Researcher: The target is a SirA family protein from Halothiobacillus, possibly a single domain of it.

Target sequence: MEVIDARGLRCPMPLLRARRFLSTIAPGEVVQIWATDLGAPADFEAYCAQTGHELIGVEREAAAPEFFKITLAKCS

Starting antibody Fv, heavy and light chains: VH: QVQLQESGPELVKPGASVKISCKASGYTFTDDGMSWVKQSNGKSLEWIGIIDPEDGETNYNQKFKGKATLTVDQASSTAYMQLNSLTSEDSAVYYCVRSQNYDPGLYYWGQGTTLTVSS VL: DIVLTQSPSSIYASLGERVTLTCKASQDISDSLNWFQQKPGKSPKTLIYRISNLEDGVPSRFSGGGSGQDYSLTISSLEFEDIGIYYCLQHFKVPWTFGGGTRLEIK

Modeller: All structures and outcomes here come from computer predictions of the interface, not from measurement.

Researcher: Numbering sequentially along each chain, the first candidate mutates light-chain F to L at position 92, in CDR-L3. What does it do?

Modeller: The starting design has no reliable placement on the target, so F92 has no contacts to assign. The mutation is predicted to be neutral. Leucine only grazes target C11, and the starting design remains the baseline.

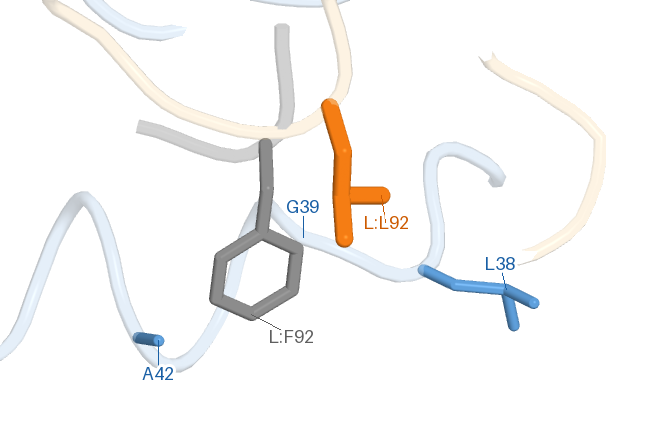
Light-chain F to L at position 92 near target L38, G39 and A42, with the old side chain gray, the new one orange and target residues blue. In every panel, a dashed line is a polar contact in that particular model; the discussion ignores those that don't recur across predictions.

Researcher: What about heavy-chain Y to F at position 107, in CDR-H3?

Modeller: This tyrosine's contacts are likewise uncertain. The mutation is expected to help greatly, and becomes the baseline. F107 has no consistent contact with the target, so direct interactions don't explain the gain. Removing the hydroxyl may change how the loop sits.

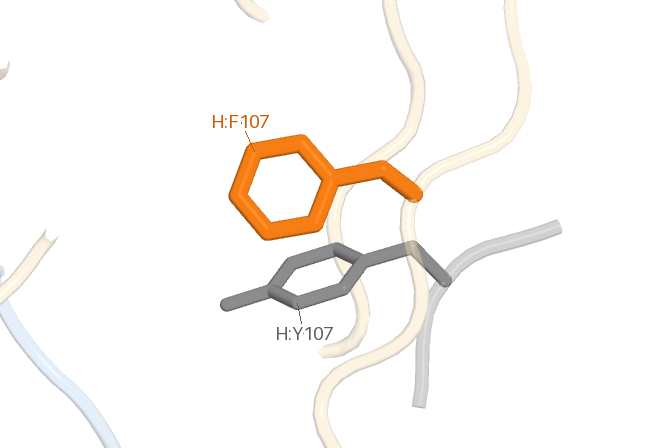
Heavy-chain Y to F at position 107, with no target residue close enough to draw.

Researcher: And heavy-chain T to A at position 58, in CDR-H2?

Modeller: T58 hydrogen-bonds to target R19 through its backbone. Alanine is predicted to be deleterious, so threonine stays. The hydrogen bond survives, leaving the cause unclear; threonine may support the local backbone shape better.

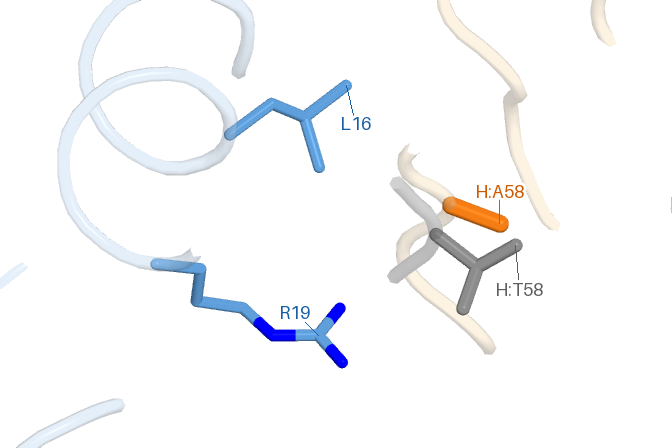
Heavy-chain T to A at position 58, beside target L16 and R19.

Researcher: Suppose heavy-chain D becomes T at position 103, in CDR-H3.

Modeller: D103 forms a salt bridge with target R10. The mutation is expected to hurt badly and is dropped. Threonine only brushes target G8, while heavy-chain E57 shifts its packing from target L16 and R19 to R20. Losing the negative charge beside an arginine is the likely cost.

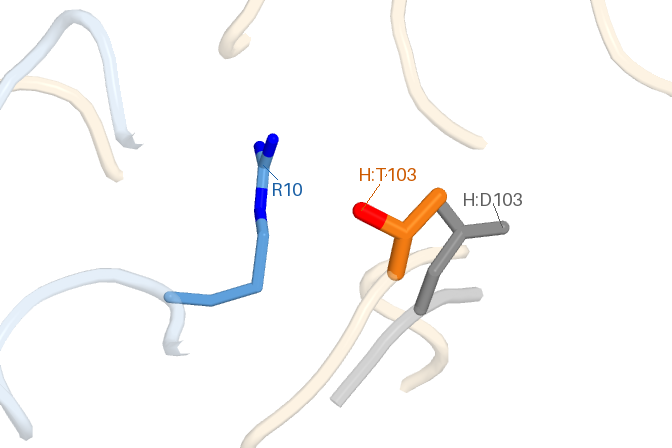
Heavy-chain D to T at position 103, beside target R10.

Researcher: The next candidate combines heavy-chain T to I at position 58, heavy-chain Y to G at position 102 and light-chain F to Y at position 92.

Modeller: In the baseline, T58 has its backbone bond to target R19, Y102 lies against target G8 and L9, and F92 rests on target L38 and G39. The combination is predicted to be strongly deleterious, and the baseline stands. The antibody no longer has a dependable placement, and this candidate cannot show which mutation is responsible.

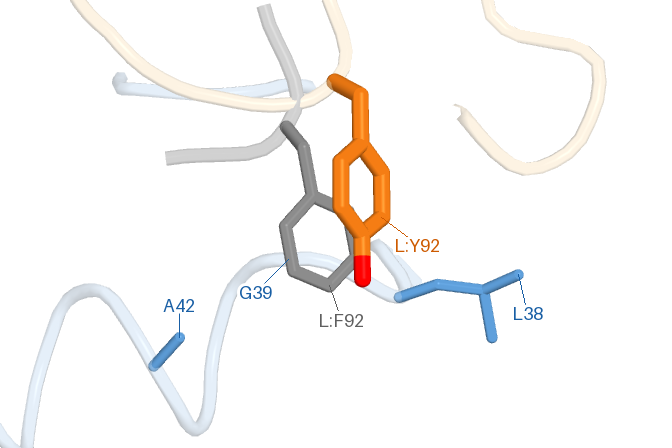
Light-chain F to Y at position 92, near target L38, G39 and A42.

Researcher: What does heavy-chain Y to G at position 102 do alone?

Modeller: It removes the CDR-H3 ring that covers target G8 and L9. That alone is expected to hurt severely, so it is discarded. Glycine scarcely reaches G8, and neighbouring heavy-chain N101 loses its backbone hydrogen bond with target R10. A new salt bridge between heavy-chain E54 and target R17 does not compensate. The loop probably suffers from both lost contact and added flexibility.

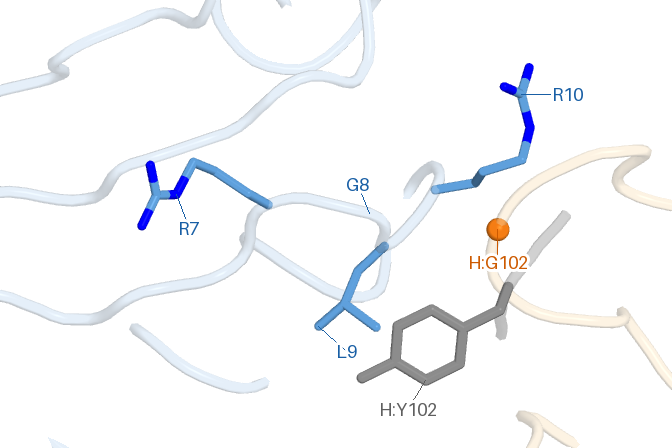
Heavy-chain Y to G at position 102, beside target R7, G8, L9 and R10.

Researcher: How about heavy-chain D to E at position 55, in CDR-H2?

Modeller: D55 sits against target R20 and forms a salt bridge with it. The prediction is neutral, so the baseline keeps aspartate. Glutamate preserves both interactions, and heavy-chain E57 also comes to rest on R20. The flexible arginine apparently accommodates either length of acid.

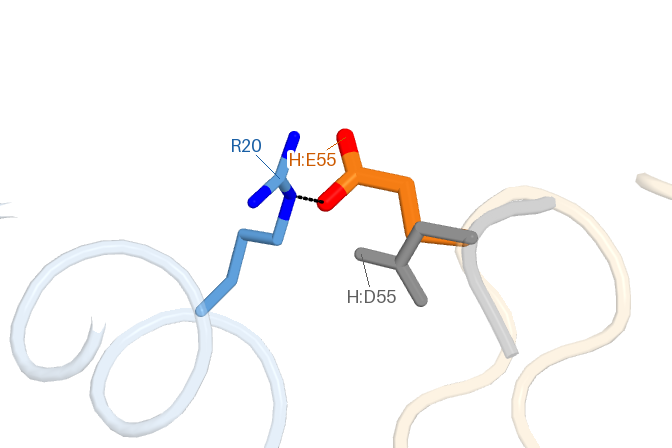
Heavy-chain D to E at position 55, beside target R20.

Researcher: Now take heavy-chain Y to R at position 102, heavy-chain G to H at position 105 and light-chain W to F at position 96.

Modeller: Y102 covers target G8 and L9, G105 has no stable contact, and W96 in CDR-L3 lies against target C11 and P12. Together the mutations are predicted to be beneficial, and all three enter the baseline.

R102 keeps contact with L9 and hydrogen-bonds to the backbone of target R7. H105 leans on target R10, while F96 retains only C11. Heavy-chain E57 moves its packing from target R19 to R20, and light-chain V94 loses a backbone hydrogen bond to target D43. A fuller grip on the target's R7 to R10 loop plausibly outweighs the losses, though no single mutation can be credited.

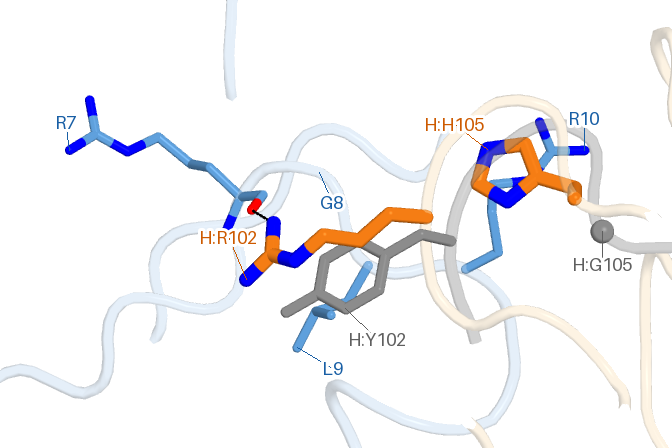
Heavy-chain Y to R at position 102 and G to H at position 105, beside target R7, G8, L9 and R10.

Researcher: What if heavy-chain G becomes S at position 33, and heavy-chain R becomes L at position 102?

Modeller: G33 in CDR-H1 just brushes target M13, and R102 holds target R7 and L9. This pair is expected to hurt considerably and is not kept. Serine still only brushes M13. L102 makes a backbone-to-backbone hydrogen bond with target R10 but loses both of arginine's contacts. That may be the cost, although serine could contribute.

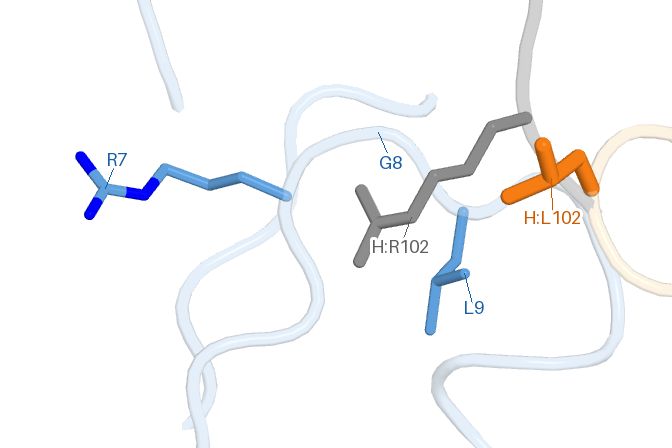
Heavy-chain R to L at position 102, beside target R7, G8 and L9.

Researcher: And heavy-chain R to A at position 102, by itself?

Modeller: Again the starting point is a hydrogen bond to the target's R7 backbone and contact with L9. Alanine is predicted to be deleterious, so arginine stays. A102 only skims target G8, L9 and R10, and light-chain D31 loses a salt bridge with R10. The position seems to favor a long side chain with a polar tip, as both tyrosine and arginine have.

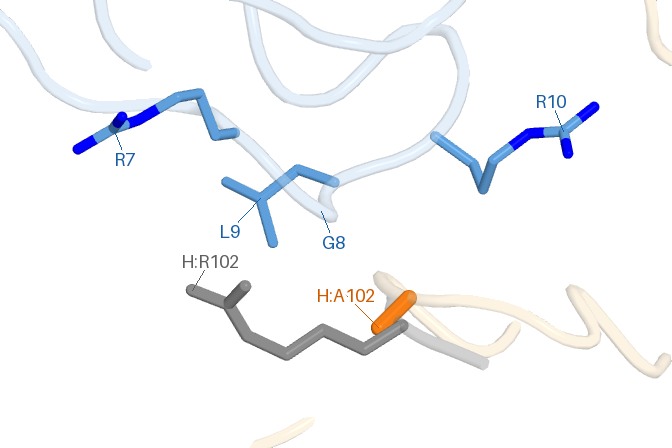
Heavy-chain R to A at position 102, beside target R7, G8, L9 and R10.

Researcher: What happens with light-chain F to T at position 92?

Modeller: F92 currently rests on target G39. Threonine is expected to hurt and is left out. It loses G39 and only grazes target C11. Glycine leaves backbone exposed, which a broad ring can probably cover better than a short side chain. Leucine was neutral here, but in a design without a reliable placement.

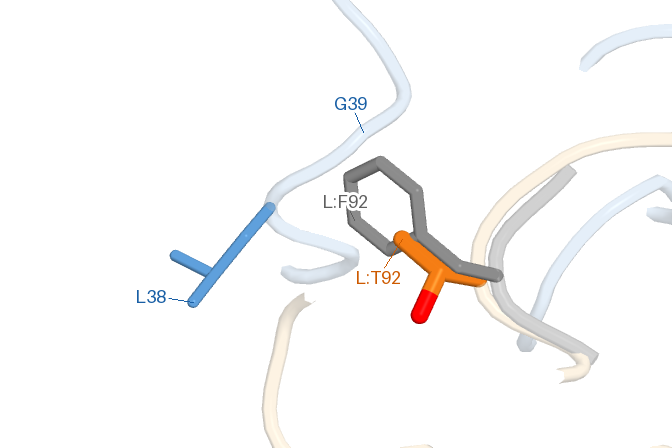
Light-chain F to T at position 92, near target L38 and G39.

Researcher: Next door, what about light-chain H to F at position 91?

Modeller: H91 makes only slight contact with target R10 and C11. The prediction is strongly deleterious, and histidine stays. Phenylalanine makes the same slight contacts, so they don't explain the drop. A larger ring unable to hydrogen-bond may be a poor neighbour for R10.

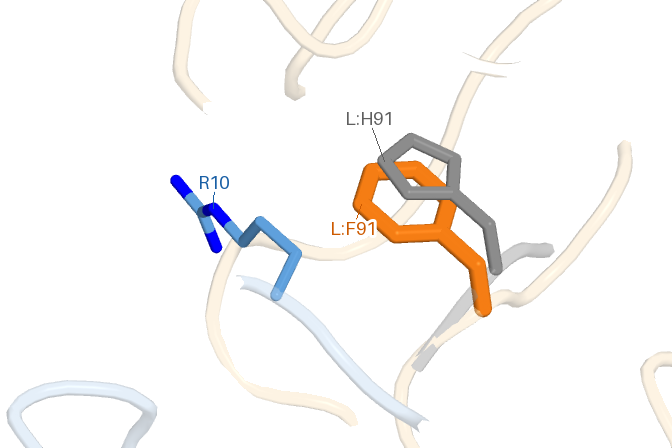
Light-chain H to F at position 91, beside target R10.

Researcher: Consider heavy-chain E to F at position 57 with light-chain S to D at position 52.

Modeller: E57 in CDR-H2 lies against target L16 and R20, with salt bridges to R19 and R20. S52 in CDR-L2 has no lasting contact. The pair is expected to hurt a great deal, so the baseline is unchanged. F57 touches both arginines but cannot pair with their charges, and D52 stays off the target. The lost salt bridges are the likelier cause, though neither mutation is isolated.

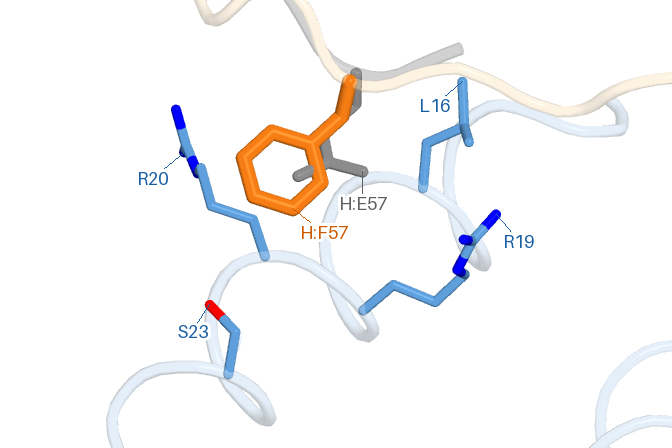
Heavy-chain E to F at position 57, near target L16, R19, R20 and S23.

Researcher: What of heavy-chain N to Q at position 59 with light-chain S to Y at position 30?

Modeller: N59 in CDR-H2 scarcely reaches target L16 and R19, and S30 in CDR-L1 scarcely reaches target L38. This candidate is predicted to be beneficial and becomes the baseline. Q59 rests on target P12 and hydrogen-bonds to R19, while Y30 lies against L38. Both larger side chains seem to close gaps, but their shares of the gain are unknown.

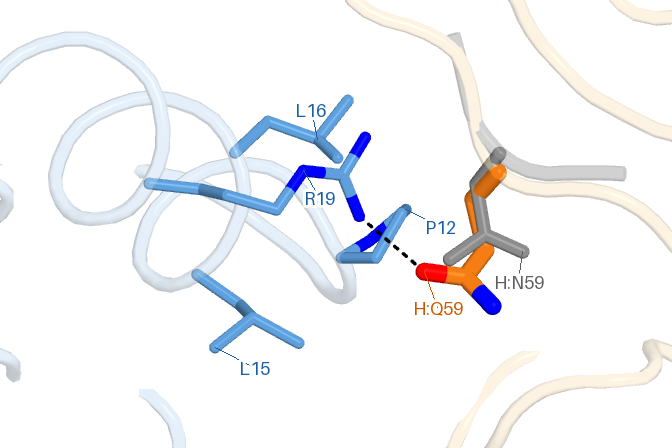
Heavy-chain N to Q at position 59, near target P12, L15, L16 and R19.

Researcher: And light-chain H to Q at position 91?

Modeller: In this baseline, H91 hydrogen-bonds to target R10. Glutamine is expected to hurt sharply and is not adopted. It loses that bond and only brushes target C11. Since phenylalanine also fares poorly, neither a ring nor polarity alone seems enough; histidine offers both.

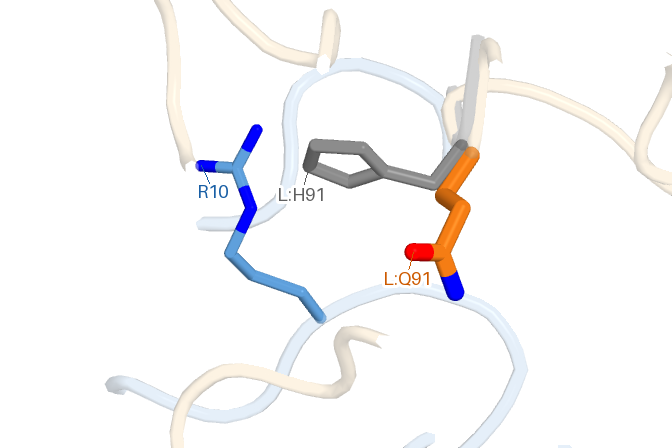
Light-chain H to Q at position 91, beside target R10.

Researcher: How about heavy-chain D to T at position 103 with light-chain F to Y at position 92?

Modeller: D103 now only skims target G8, while F92 covers target L38 and G39. The predicted effect is strongly deleterious, and neither is kept. T103 gains a backbone-to-backbone hydrogen bond with G8, but Y92 retains only G39, and heavy-chain Q59 loses target P12. Either mutation could be responsible. Threonine at 103 was harmful alone earlier, though aspartate then had a salt bridge it lacks here.

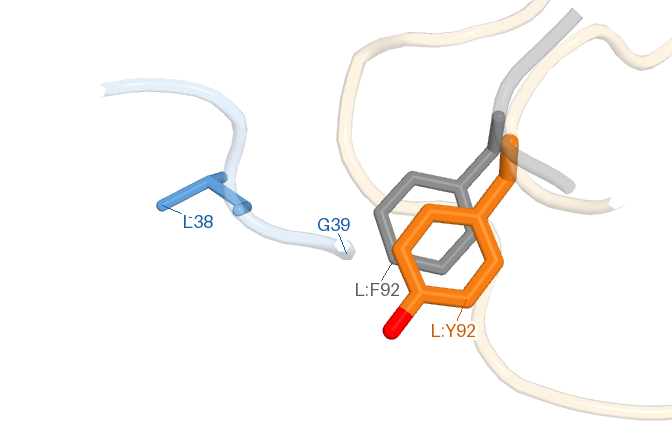
Light-chain F to Y at position 92, near target L38 and G39.

Researcher: Which design is best overall?

Modeller: The current baseline, which is predicted to be far better than the start and has a confidently modelled interface. Its heavy-chain mutations are N to Q at position 59, Y to R at 102, G to H at 105 and Y to F at 107. Its light-chain mutations are S to Y at position 30 and W to F at 96.

Final sequence: VH: QVQLQESGPELVKPGASVKISCKASGYTFTDDGMSWVKQSNGKSLEWIGIIDPEDGETQYNQKFKGKATLTVDQASSTAYMQLNSLTSEDSAVYYCVRSQNRDPHLFYWGQGTTLTVSS VL: DIVLTQSPSSIYASLGERVTLTCKASQDIYDSLNWFQQKPGKSPKTLIYRISNLEDGVPSRFSGGGSGQDYSLTISSLEFEDIGIYYCLQHFKVPFTFGGGTRLEIK

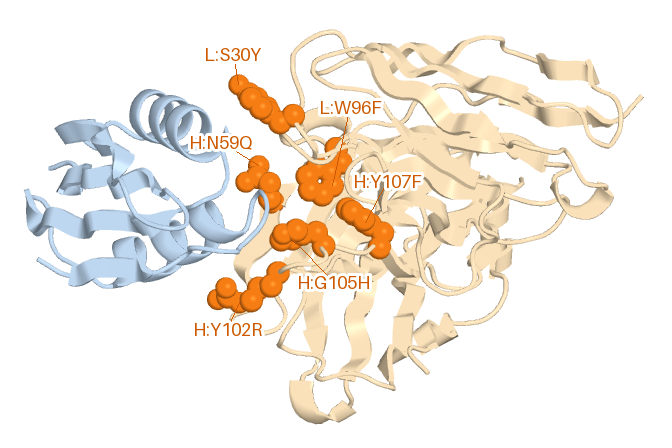
The final complex, with the target pale blue, the antibody pale orange and side chains that differ from the start as orange spheres.

Researcher: What does this target want from a binder?

Modeller: The predictions favor acidic and polar groups facing the target's arginine-rich helix: heavy-chain D52 at R17, D or E at position 55 beside R20, E57 at R19 and R20, and T58 and Q59 at R19.

Along the target's R7 to R10 loop, they favor hydrogen bonds from heavy-chain N101, R102 and H105 and light-chain H91. Nonpolar surfaces cover the rest: heavy-chain I50 and light-chain V94 and F96 over target C11 to M13, and light-chain Y30 and F92 around target L38 and G39. Heavy-chain F107 is favored despite making no steady contact.

The predictions argue against small residues at heavy-chain 102, alanine at heavy-chain 58, threonine at heavy-chain 103 or light-chain 92, and phenylalanine or glutamine at light-chain 91. Less certainly, they also disfavor removing the charge of heavy-chain E57.